# Antibody Fv variants against a molybdate transport system regulatory protein

Target, a molybdate transport system regulatory protein from Alphaproteobacteria (residues unprefixed): MIGPGKAELLERIDRCGSIAAAGREMRMSYKRAWQLIGTLNSMFRDPVVDSTRGGPGGGGAALTETGKKVLELYRAFEADAAQAGAARLDTMRAMLVDIPEGK

Starting Fv (heavy chain H:, light chain L:, each numbered sequentially): VH: EVQLVESGGGVVQPGGSLRLSCVASGFTLSRYGINWVRQAPGKGLEWVAFVSHVRGKKYYAESVRGRFTISRDDSKNTVFLQMDSLRPEDTAIYYCAKLESIISGRYSEDTTPHWGQGTLVTVSS VL: QSALTQPASVSGSPGQSITISCTGTTSDLDDDSFVSWYQQHPGKAPKAIIFDDDKRASGISNRFSGSKFGNTASLTISGLQAEDEADYYCAALGSSDTYLFGGGTKVTVL

Folding the sequences together gives this model.
């Protein structure tokens, strides 16, 4: 199942063009980011990320057409879930201890 | 069977130029980066250049920056190394190599890095 | 100069085990690195033995094993045989996105 962490990694790869840069933005090790992309590419009938890691600079990375579609669908799902759950989330927020805004 | 075949080596005078070719077969070049690695006589392996499958991503060793240009033509499954302003210290066997591991098990039956057999470049005085 | 340090030579008798070390700085070789090992017989192209730290390349005997701890990777050859006499190079893609070769180790079978 794709989740928010994997979706965020896809977004950052799309923007950065680099697994190493995307991993740094997420405070994720390069090896961990590489392993997650391998998992993502095995989840779907077609790969979602095209990348290499031979040679200096770690190669490059880009979303495939499948990867762009997967990210689009996941963000749409998140939006739908947030709308459907808004009242329940508001109830839970009212139950939280008071903490400074922005956390 | 994965294969990488280099060609274009030869003898050239200092200041001359050569263009090396690396023809790939048995895999889809457009999904992989390719390195050039050289080995001077009796010496170890020295990385020279890398071209990724992502457009515009090219990397060079400092010793060749500004003199060598790597490029790829995925429609011909071929990578090139244009070598200009050659020096005697550029004398070496030049290998092209697929050195990366596959990210996903879905891309290739063989995730082993592969090397070509090399092509000799001699820059003689 | 190589960023990865290997001993210049290692020797052993047939049937013994030997280990070749490959050490780098934290930025060149650490837990985050992917380490490969290449074998090169005289006059031949390099051949992959180990990749991704500890995975054997296709067709490579289980006498070859790789490991990595901290800033050091190791290649172990057990049951040493005459055909193992060759040069061995480590290589790493570190956290700095730099691909590096070691200086090479000549293995001699006594």
């Amino acid at each position: 199942m794709i989740g928010p962490g994997k979706a965020e990694l896809l977004e950052r790869i799309d923007r950065c063009g680099s697994i190493a840069a995307a991993g740094r933005e997420m405070r994720m090790s390069y090896k961990r980011a590489w392993q997650l992309i391998g998992t993502l590419n095995s989840m779907f009938r077609d790969p979602v990320v095209d990348s290499t890691r031979g040679g200096p600079g770690g190669g490059g990375a880009a979303l495939t057409e499948t990867g762009k579609k997967v990210l689009e669908l996941y963000r749409a799902f998140e939006a739908d879930a947030a709308q459907a759950g808004a009242a329940r989330l508001d109830t839970m927020r009212a139950m939280l201890v008071d903490i400074p805004e922005g956390k | 069977e994965v294969q990488l075949v280099e060609s274009g080596g030869g003898v050239v005078q200092p200041g001359g130029s050569l263009r090396l070719s690396c023809v790939a077969s048995g895999f889809t070049l457009s999904r992989y980066g390719i390195n050039w690695v050289r080995q001077a006589p009796g010496k170890g392996l020295e990385w020279v250049a890398f071209v990724s499958h992502v457009r515009g991503k090219k990397y060079y060793a400092e010793s060749v920056r500004g003199r060598f240009t790597i490029s790829r033509d995925d429609s011909k499954n071929t990578v090139f190394l244009q070598m200009d302003s050659l020096r005697p210290e550029d004398t070496a066997i030049y290998y092209c190599a697929k050195l990366e591991s596959i990210i996903s098990g879905r891309y290739s039956e063989d995730t082993t890095p592969h090397w070509g057999q090399g092509t000799l470049v001699t820059v003689s005085s | 100069q190589s960023a990865l340090t290997q001993p210049a030579s290692v020797s052993g008798s047939p049937g013994q085990s030997i280990t070749i070390s490959c050490t780098g700085t934290t930025s060149d070789l650490d837990d985050d690195s992917f380490v490969s090992w290449y074998q090169q017989h005289p006059g031949k192209a390099p051949k992959a033995i180990i990749f991704d730290d500890d995975k054997r390349a296709s067709g490579i005997s289980n006498r070859f094993s790789g490991s990595k701890f901290g800033n050091t990777a190791s290649l172990t050859i057990s049951g040493l045989q005459a055909e193992d006499e060759a040069d061995y190079y480590c290589a790493a893609l570190g956290s700095s996105d730099t691909y590096l070769f070691g200086g090479g180790t000549k293995v001699t079978v006594l």

All structures and binding effects here were inferred by computation, and none was observed experimentally.

## H:H53Q/H:L99V/L:F34P

This combination was expected to help binding. In CDR-H2, H:H53 had rested against S51 and T52, whereas glutamine hydrogen-bonded to T52 and packed on G60. In CDR-H3, H:L99 had only grazed G54, while valine lay against T52, R53 and G54. Proline in CDR-L1 kept Y30 but gave up the phenylalanine's contacts with K31, W34 and R53.

Elsewhere, H:N35 gained a hydrogen bond to the G54 backbone and L:D32 lost one to S29. The smaller side chains may have let the target's loop settle closer, though no mutation was tested alone. This variant became the template.

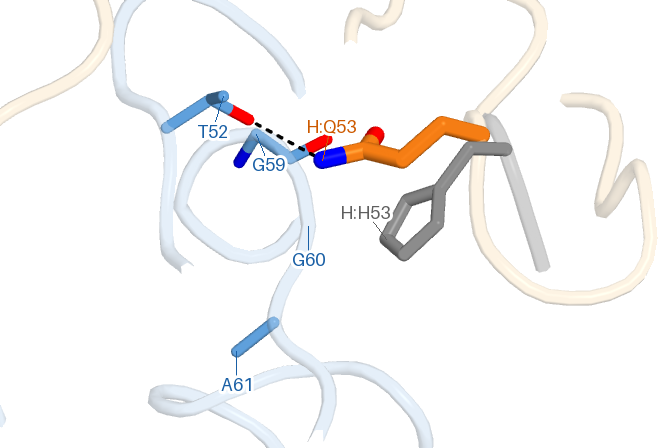
H:H53Q near T52, G59, G60 and A61, with the old binder laid onto the new pose (old side chain gray, new orange, target residues blue). The close-ups each come from a single predicted structure, whose polar contacts are dashed; only those that persist from model to model count as bonds in the text.

## H:S104A

Removing this CDR-H3 hydroxyl was expected to hurt. The serine had made no steady target contact, and the variant could not be placed with confidence, so the contacts offered no explanation. The template was kept.

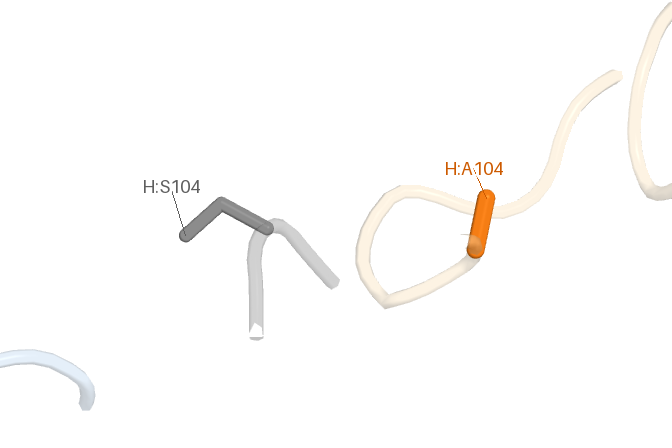
H:S104A laid onto the earlier design's pose, with no target residue close enough to draw.

## H:N35Y/H:I102V/L:L93R

These mutations were expected to hurt, and no reliable pose emerged. In the template, H:N35 of CDR-H1 bonded to the G54 backbone, H:I102 of CDR-H3 packed on W34 and R53, and L:L93 of CDR-L3 covered P56 and G58. Tyrosine may have crowded the loop, valine offered less surface, and arginine put charge at a nonpolar contact. The variant was dropped.

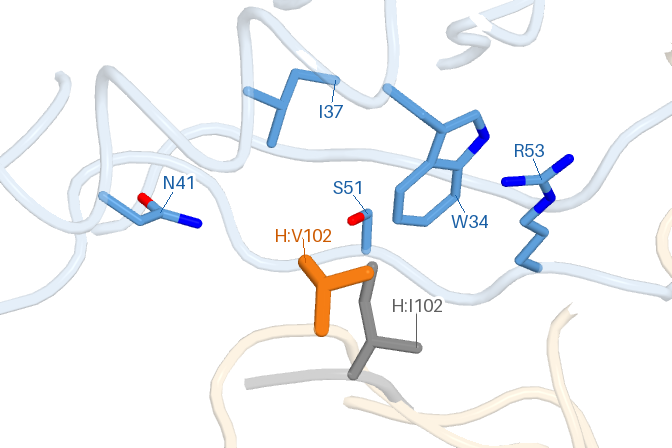
H:I102V with W34, I37, N41, S51 and R53.

## H:V99Y/H:E100A/H:I102D

The triple CDR-H3 change was expected to hurt badly. H:V99 had fitted against T52 through G54, H:E100 had packed on R53 and paired with its backbone, and H:I102 had covered W34 and R53. The new pose was uncertain, but extra bulk at H:99 or a carboxylate against tryptophan could have been costly. The template stayed.

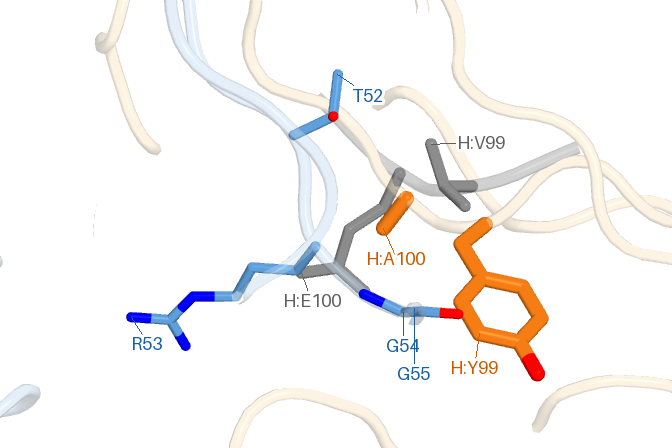
H:V99Y/H:E100A laid onto the earlier design's pose, near T52, R53, G54 and G55.

## H:Q53H/H:E100R/L:L93S

The model expected this set to hurt and found no dependable pose. It removed the glutamine that bonded to T52, put a positive residue where H:E100 had met R53, and shortened the leucine lying on P56 and G58. Repulsion and lost packing were both plausible, and the set was discarded.

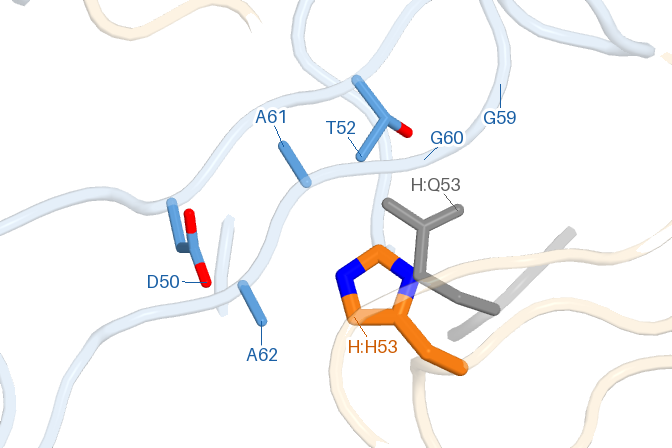
H:Q53H with D50, T52 and G59 through A62.

## H:R55N/H:I102L/L:Y99T

This variant was also expected to hurt, with its placement unresolved. H:R55 in CDR-H2 had hydrogen-bonded to the backbone of D14 and R15, probably beyond an asparagine's reach. Threonine had less surface than CDR-L3's L:Y99, which had covered G54, G55 and P56, and leucine altered the shape facing W34 and R53. None was retained.

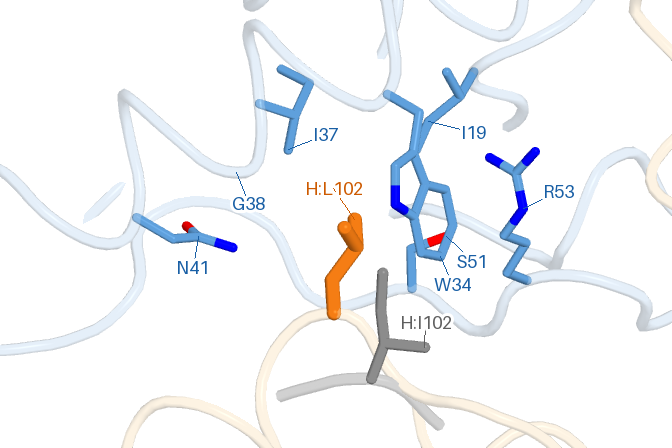
H:I102L among I19, W34, I37, G38, N41, S51 and R53.

## H:I103F/L:D97E/L:Y99F

Although chemically conservative, these mutations were expected to hurt substantially. H:I103 of CDR-H3 had packed on P47 and D50, L:D97 of CDR-L3 had formed a salt bridge with R24, and L:Y99 had lain along G54 through P56. Without a trustworthy pose, the cost could not be traced to the added ring, longer acid or missing hydroxyl. The template was unchanged.

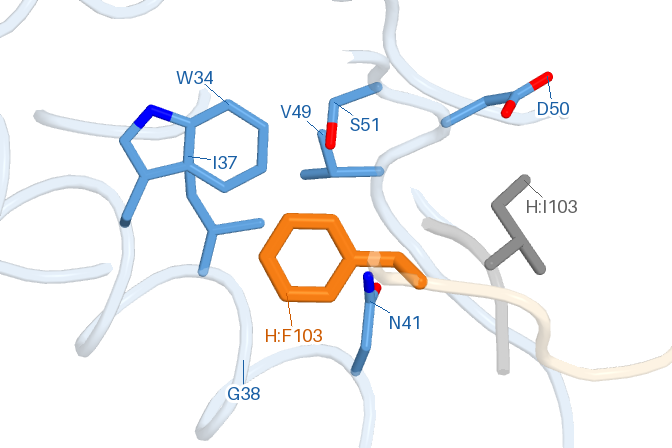
H:I103F with W34, I37, G38, N41, V49, D50 and S51.

## H:I102Y/H:I103V/L:D32E

Together these were expected to hurt considerably, and the complex was poorly defined. The isoleucines had contacted W34 and R53 (H:I102) and P47 and D50 (H:I103). L:D32 in CDR-L1 had packed on S29 through K31 and bonded to the Y30 and K31 backbone. A longer acid may have spoiled that geometry, though its effect was not isolated. The variant was set aside.

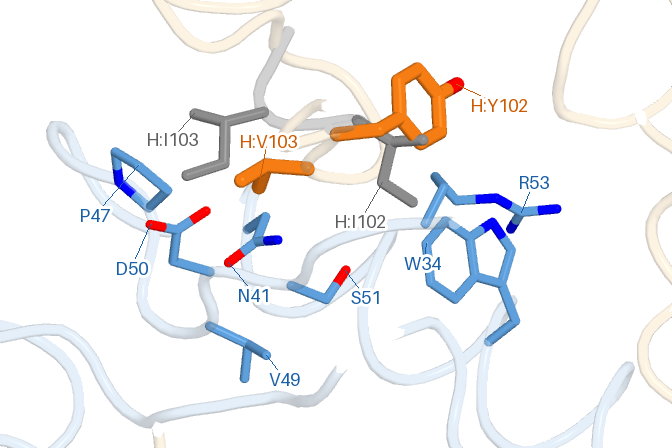
H:I103V/H:I102Y near W34, N41, P47, V49, D50, S51 and R53.

## L:D52E

Lengthening this CDR-L2 acid was expected to hurt. The aspartate had packed on R53 and formed a salt bridge with it, while the glutamate variant had no convincing pose. Since the charge was preserved, side-chain length probably mattered. Aspartate stayed.

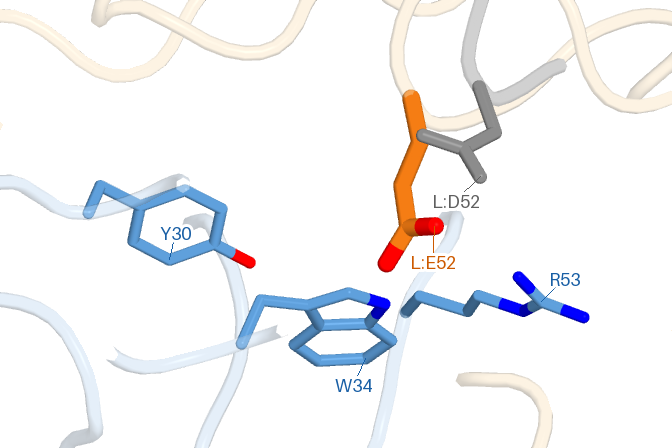
L:D52E beside Y30, W34 and R53.

## H:R31Y/L:D97G/L:Y99V

The prediction was that these would hurt severely. They removed the charges that had paired H:R31 of CDR-H1 with D50 and L:D97 with R24, along with the ring over G54 through P56. Those losses could account for the result, but the new pose was too uncertain to tell. The template was retained.

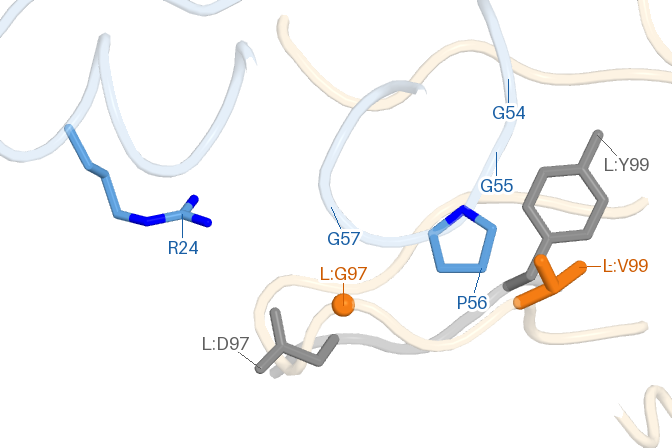
L:Y99V/L:D97G with R24 and G54 through G57.

## H:I103R

Arginine here was expected to hurt. Isoleucine had packed on P47 and D50, and although the acid was a potential partner for arginine, no credible pose appeared. The site may have suited a compact nonpolar residue better, and isoleucine was kept.

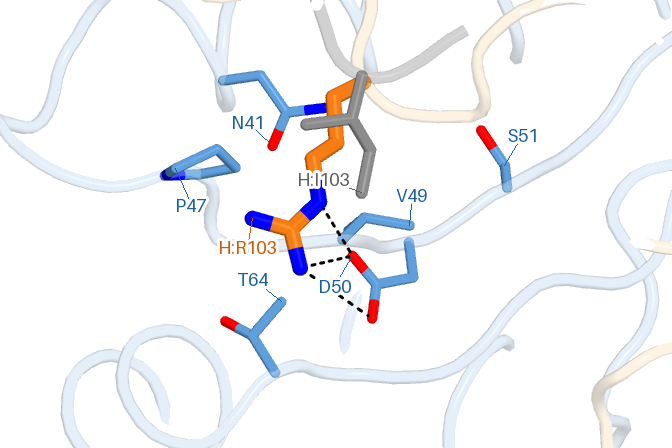
H:I103R with N41, P47, V49, D50, S51 and T64.

## L:L93F

This single mutation was expected to help. Leucine had touched P56 and G58; phenylalanine kept both and also reached A20, Y30 and G57. The broad ring probably filled the space between the glycine-rich loop and the neighboring helices more fully. H:S101 gained a hydrogen bond to D50, while H:Y32 lost contact with T52 and H:V54 with A61. This variant became the template.

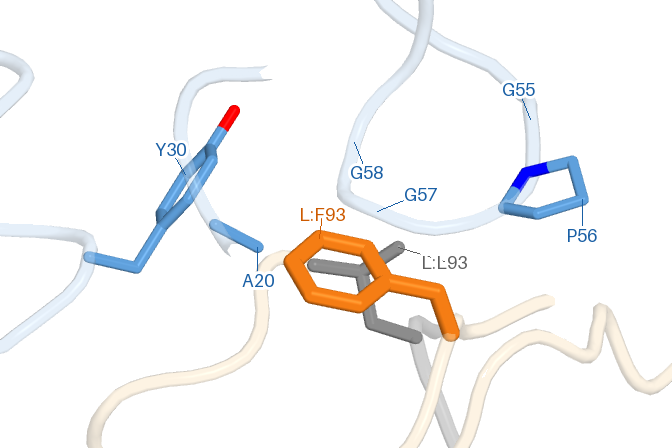
L:L93F among A20, Y30 and G55 through G58.

## H:E100Y/H:I102Y/H:S104A

These CDR-H3 mutations were expected to help. H:Y100 gave up the salt bridge that glutamate made with R53 in this template, but kept the packing and backbone pairing. H:Y102 still packed on W34 and R53 and added a hydrogen bond from its backbone to S51. Unlike the serine, H:A104 engaged the target, packing on W34 and I37 and bonding through its backbone to N41. H:S101 lost its bond to D50.

H:S104A had been expected to hurt alone, as had H:I102Y in another combination, so the benefit probably depended on the surrounding residues. All were carried into the new template.

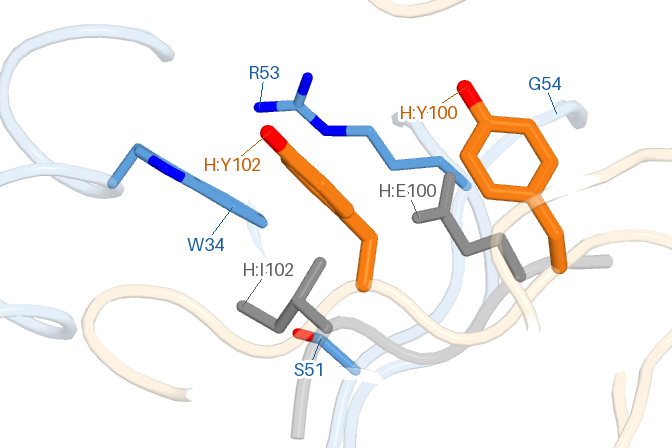
H:I102Y/H:E100Y with W34, S51, R53 and G54.

## H:S52A/H:Y100R/L:F93D

This set was expected to hurt markedly. H:52 in CDR-H2 only brushed G60 before and after. H:R100 kept the backbone pairing with R53 but brought like charges together. L:D93 merely skimmed G54, G55 and G58, where phenylalanine had packed on A20, Y30, G57 and G58. Repulsion and lost packing probably outweighed a new salt bridge between H:R55 and D14. The template stood.

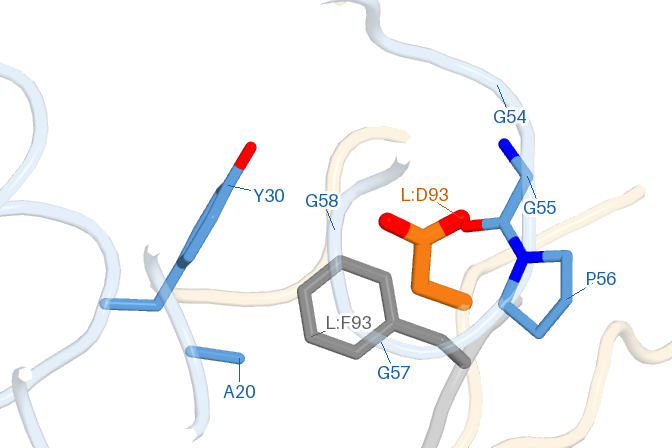
L:F93D with A20, Y30 and G54 through G58.

## H:Q53L/H:R106K/L:F93L

These changes were expected to hurt greatly, and left the pose in doubt. Leucine could not supply the side-chain hydrogen bonding of H:Q53 at T52, and L:F93L undid the earlier gain in ring surface. H:R106 in CDR-H3 had bonded to the backbone of N41, F44 and R45, an arrangement lysine might struggle to reproduce. The variant was not kept.

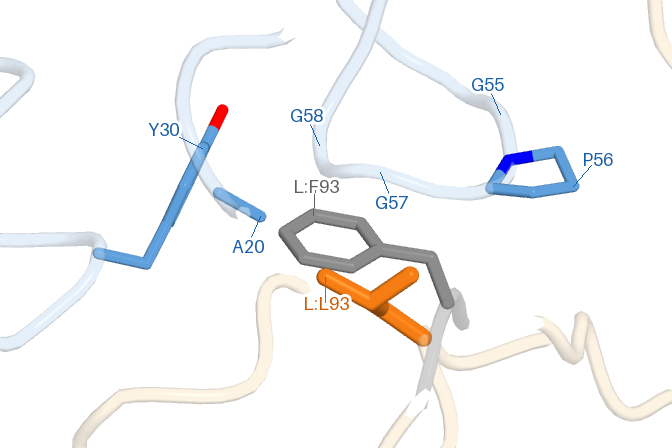
L:F93L near A20, Y30 and G55 through G58.

## H:S52G/H:R55F/L:D52R

Modelling expected this combination to hurt heavily and gave no firm placement. H:S52 had scarcely met G60, but H:R55 had bonded to the D14 and R15 backbone, which a phenyl ring could not do. L:D52R reversed the charge facing R53, probably turning attraction into repulsion. The template remained.

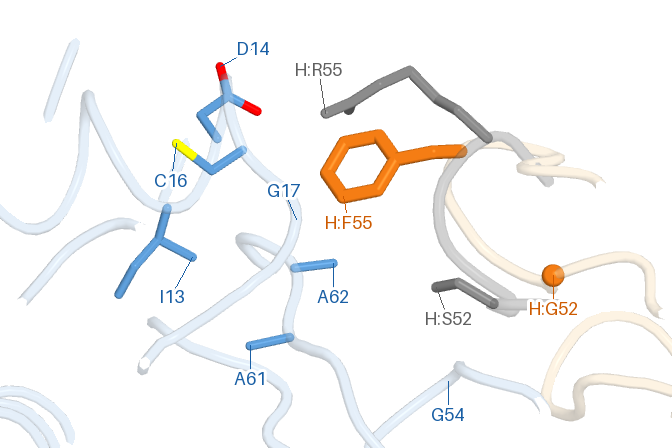
H:R55F/H:S52G with I13, D14, C16, G17, G54, A61 and A62.

## Best design

The best design carried H:H53Q/H:L99V/H:E100Y/H:I102Y/H:S104A/L:F34P/L:L93F. It was predicted to bind far better than the starting Fv, with moderate confidence in the modelled interface.

Final sequence: VH: EVQLVESGGGVVQPGGSLRLSCVASGFTLSRYGINWVRQAPGKGLEWVAFVSQVRGKKYYAESVRGRFTISRDDSKNTVFLQMDSLRPEDTAIYYCAKVYSYIAGRYSEDTTPHWGQGTLVTVSS VL: QSALTQPASVSGSPGQSITISCTGTTSDLDDDSPVSWYQQHPGKAPKAIIFDDDKRASGISNRFSGSKFGNTASLTISGLQAEDEADYYCAAFGSSDTYLFGGGTKVTVL

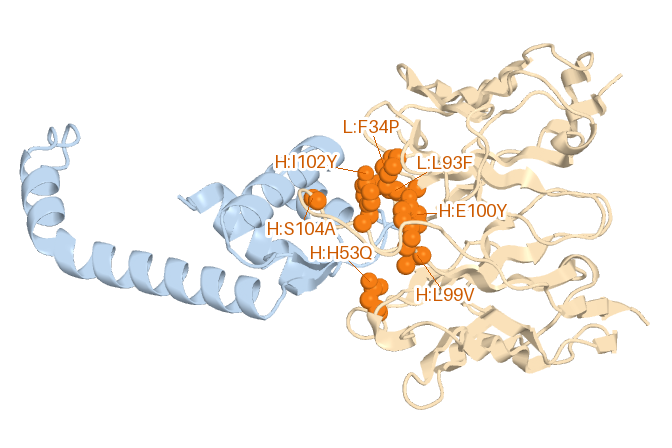
The whole final complex, with the target pale blue, the binder pale orange and side chains that differ from the start as orange spheres.

## What the predictions favored

The predictions favored close packing around the target's T52 to G60 loop. Compact H:V99 sat against its beginning, H:W47, H:F50, H:Y59 and L:Y99 covered P56, and polar H:Q53 and H:N35 bonded to T52 and G54. An aromatic ring at L:93, reaching A20 and Y30, was the only improvement isolated to one mutation.

Around R53, the favored arrangement was a short acid at L:52 and tyrosines at H:100 and H:102, with small H:A104 against W34 and I37. Those tyrosines and the alanine were supported only as a group. At the edges, arginines at H:55 and H:106 bonded to target backbone, aspartates at L:32 and L:97 met S29 and R24, and nonpolar H:I103 rested on P47.

The clearest changes to avoid were glutamate at L:52 and arginine at H:103, each expected to hurt alone, as was alanine at H:104 in an earlier template. Evidence from combined mutations also argued against positive charge facing R53, small or charged residues at L:93, and replacing L:Y99 or the backbone-binding arginines.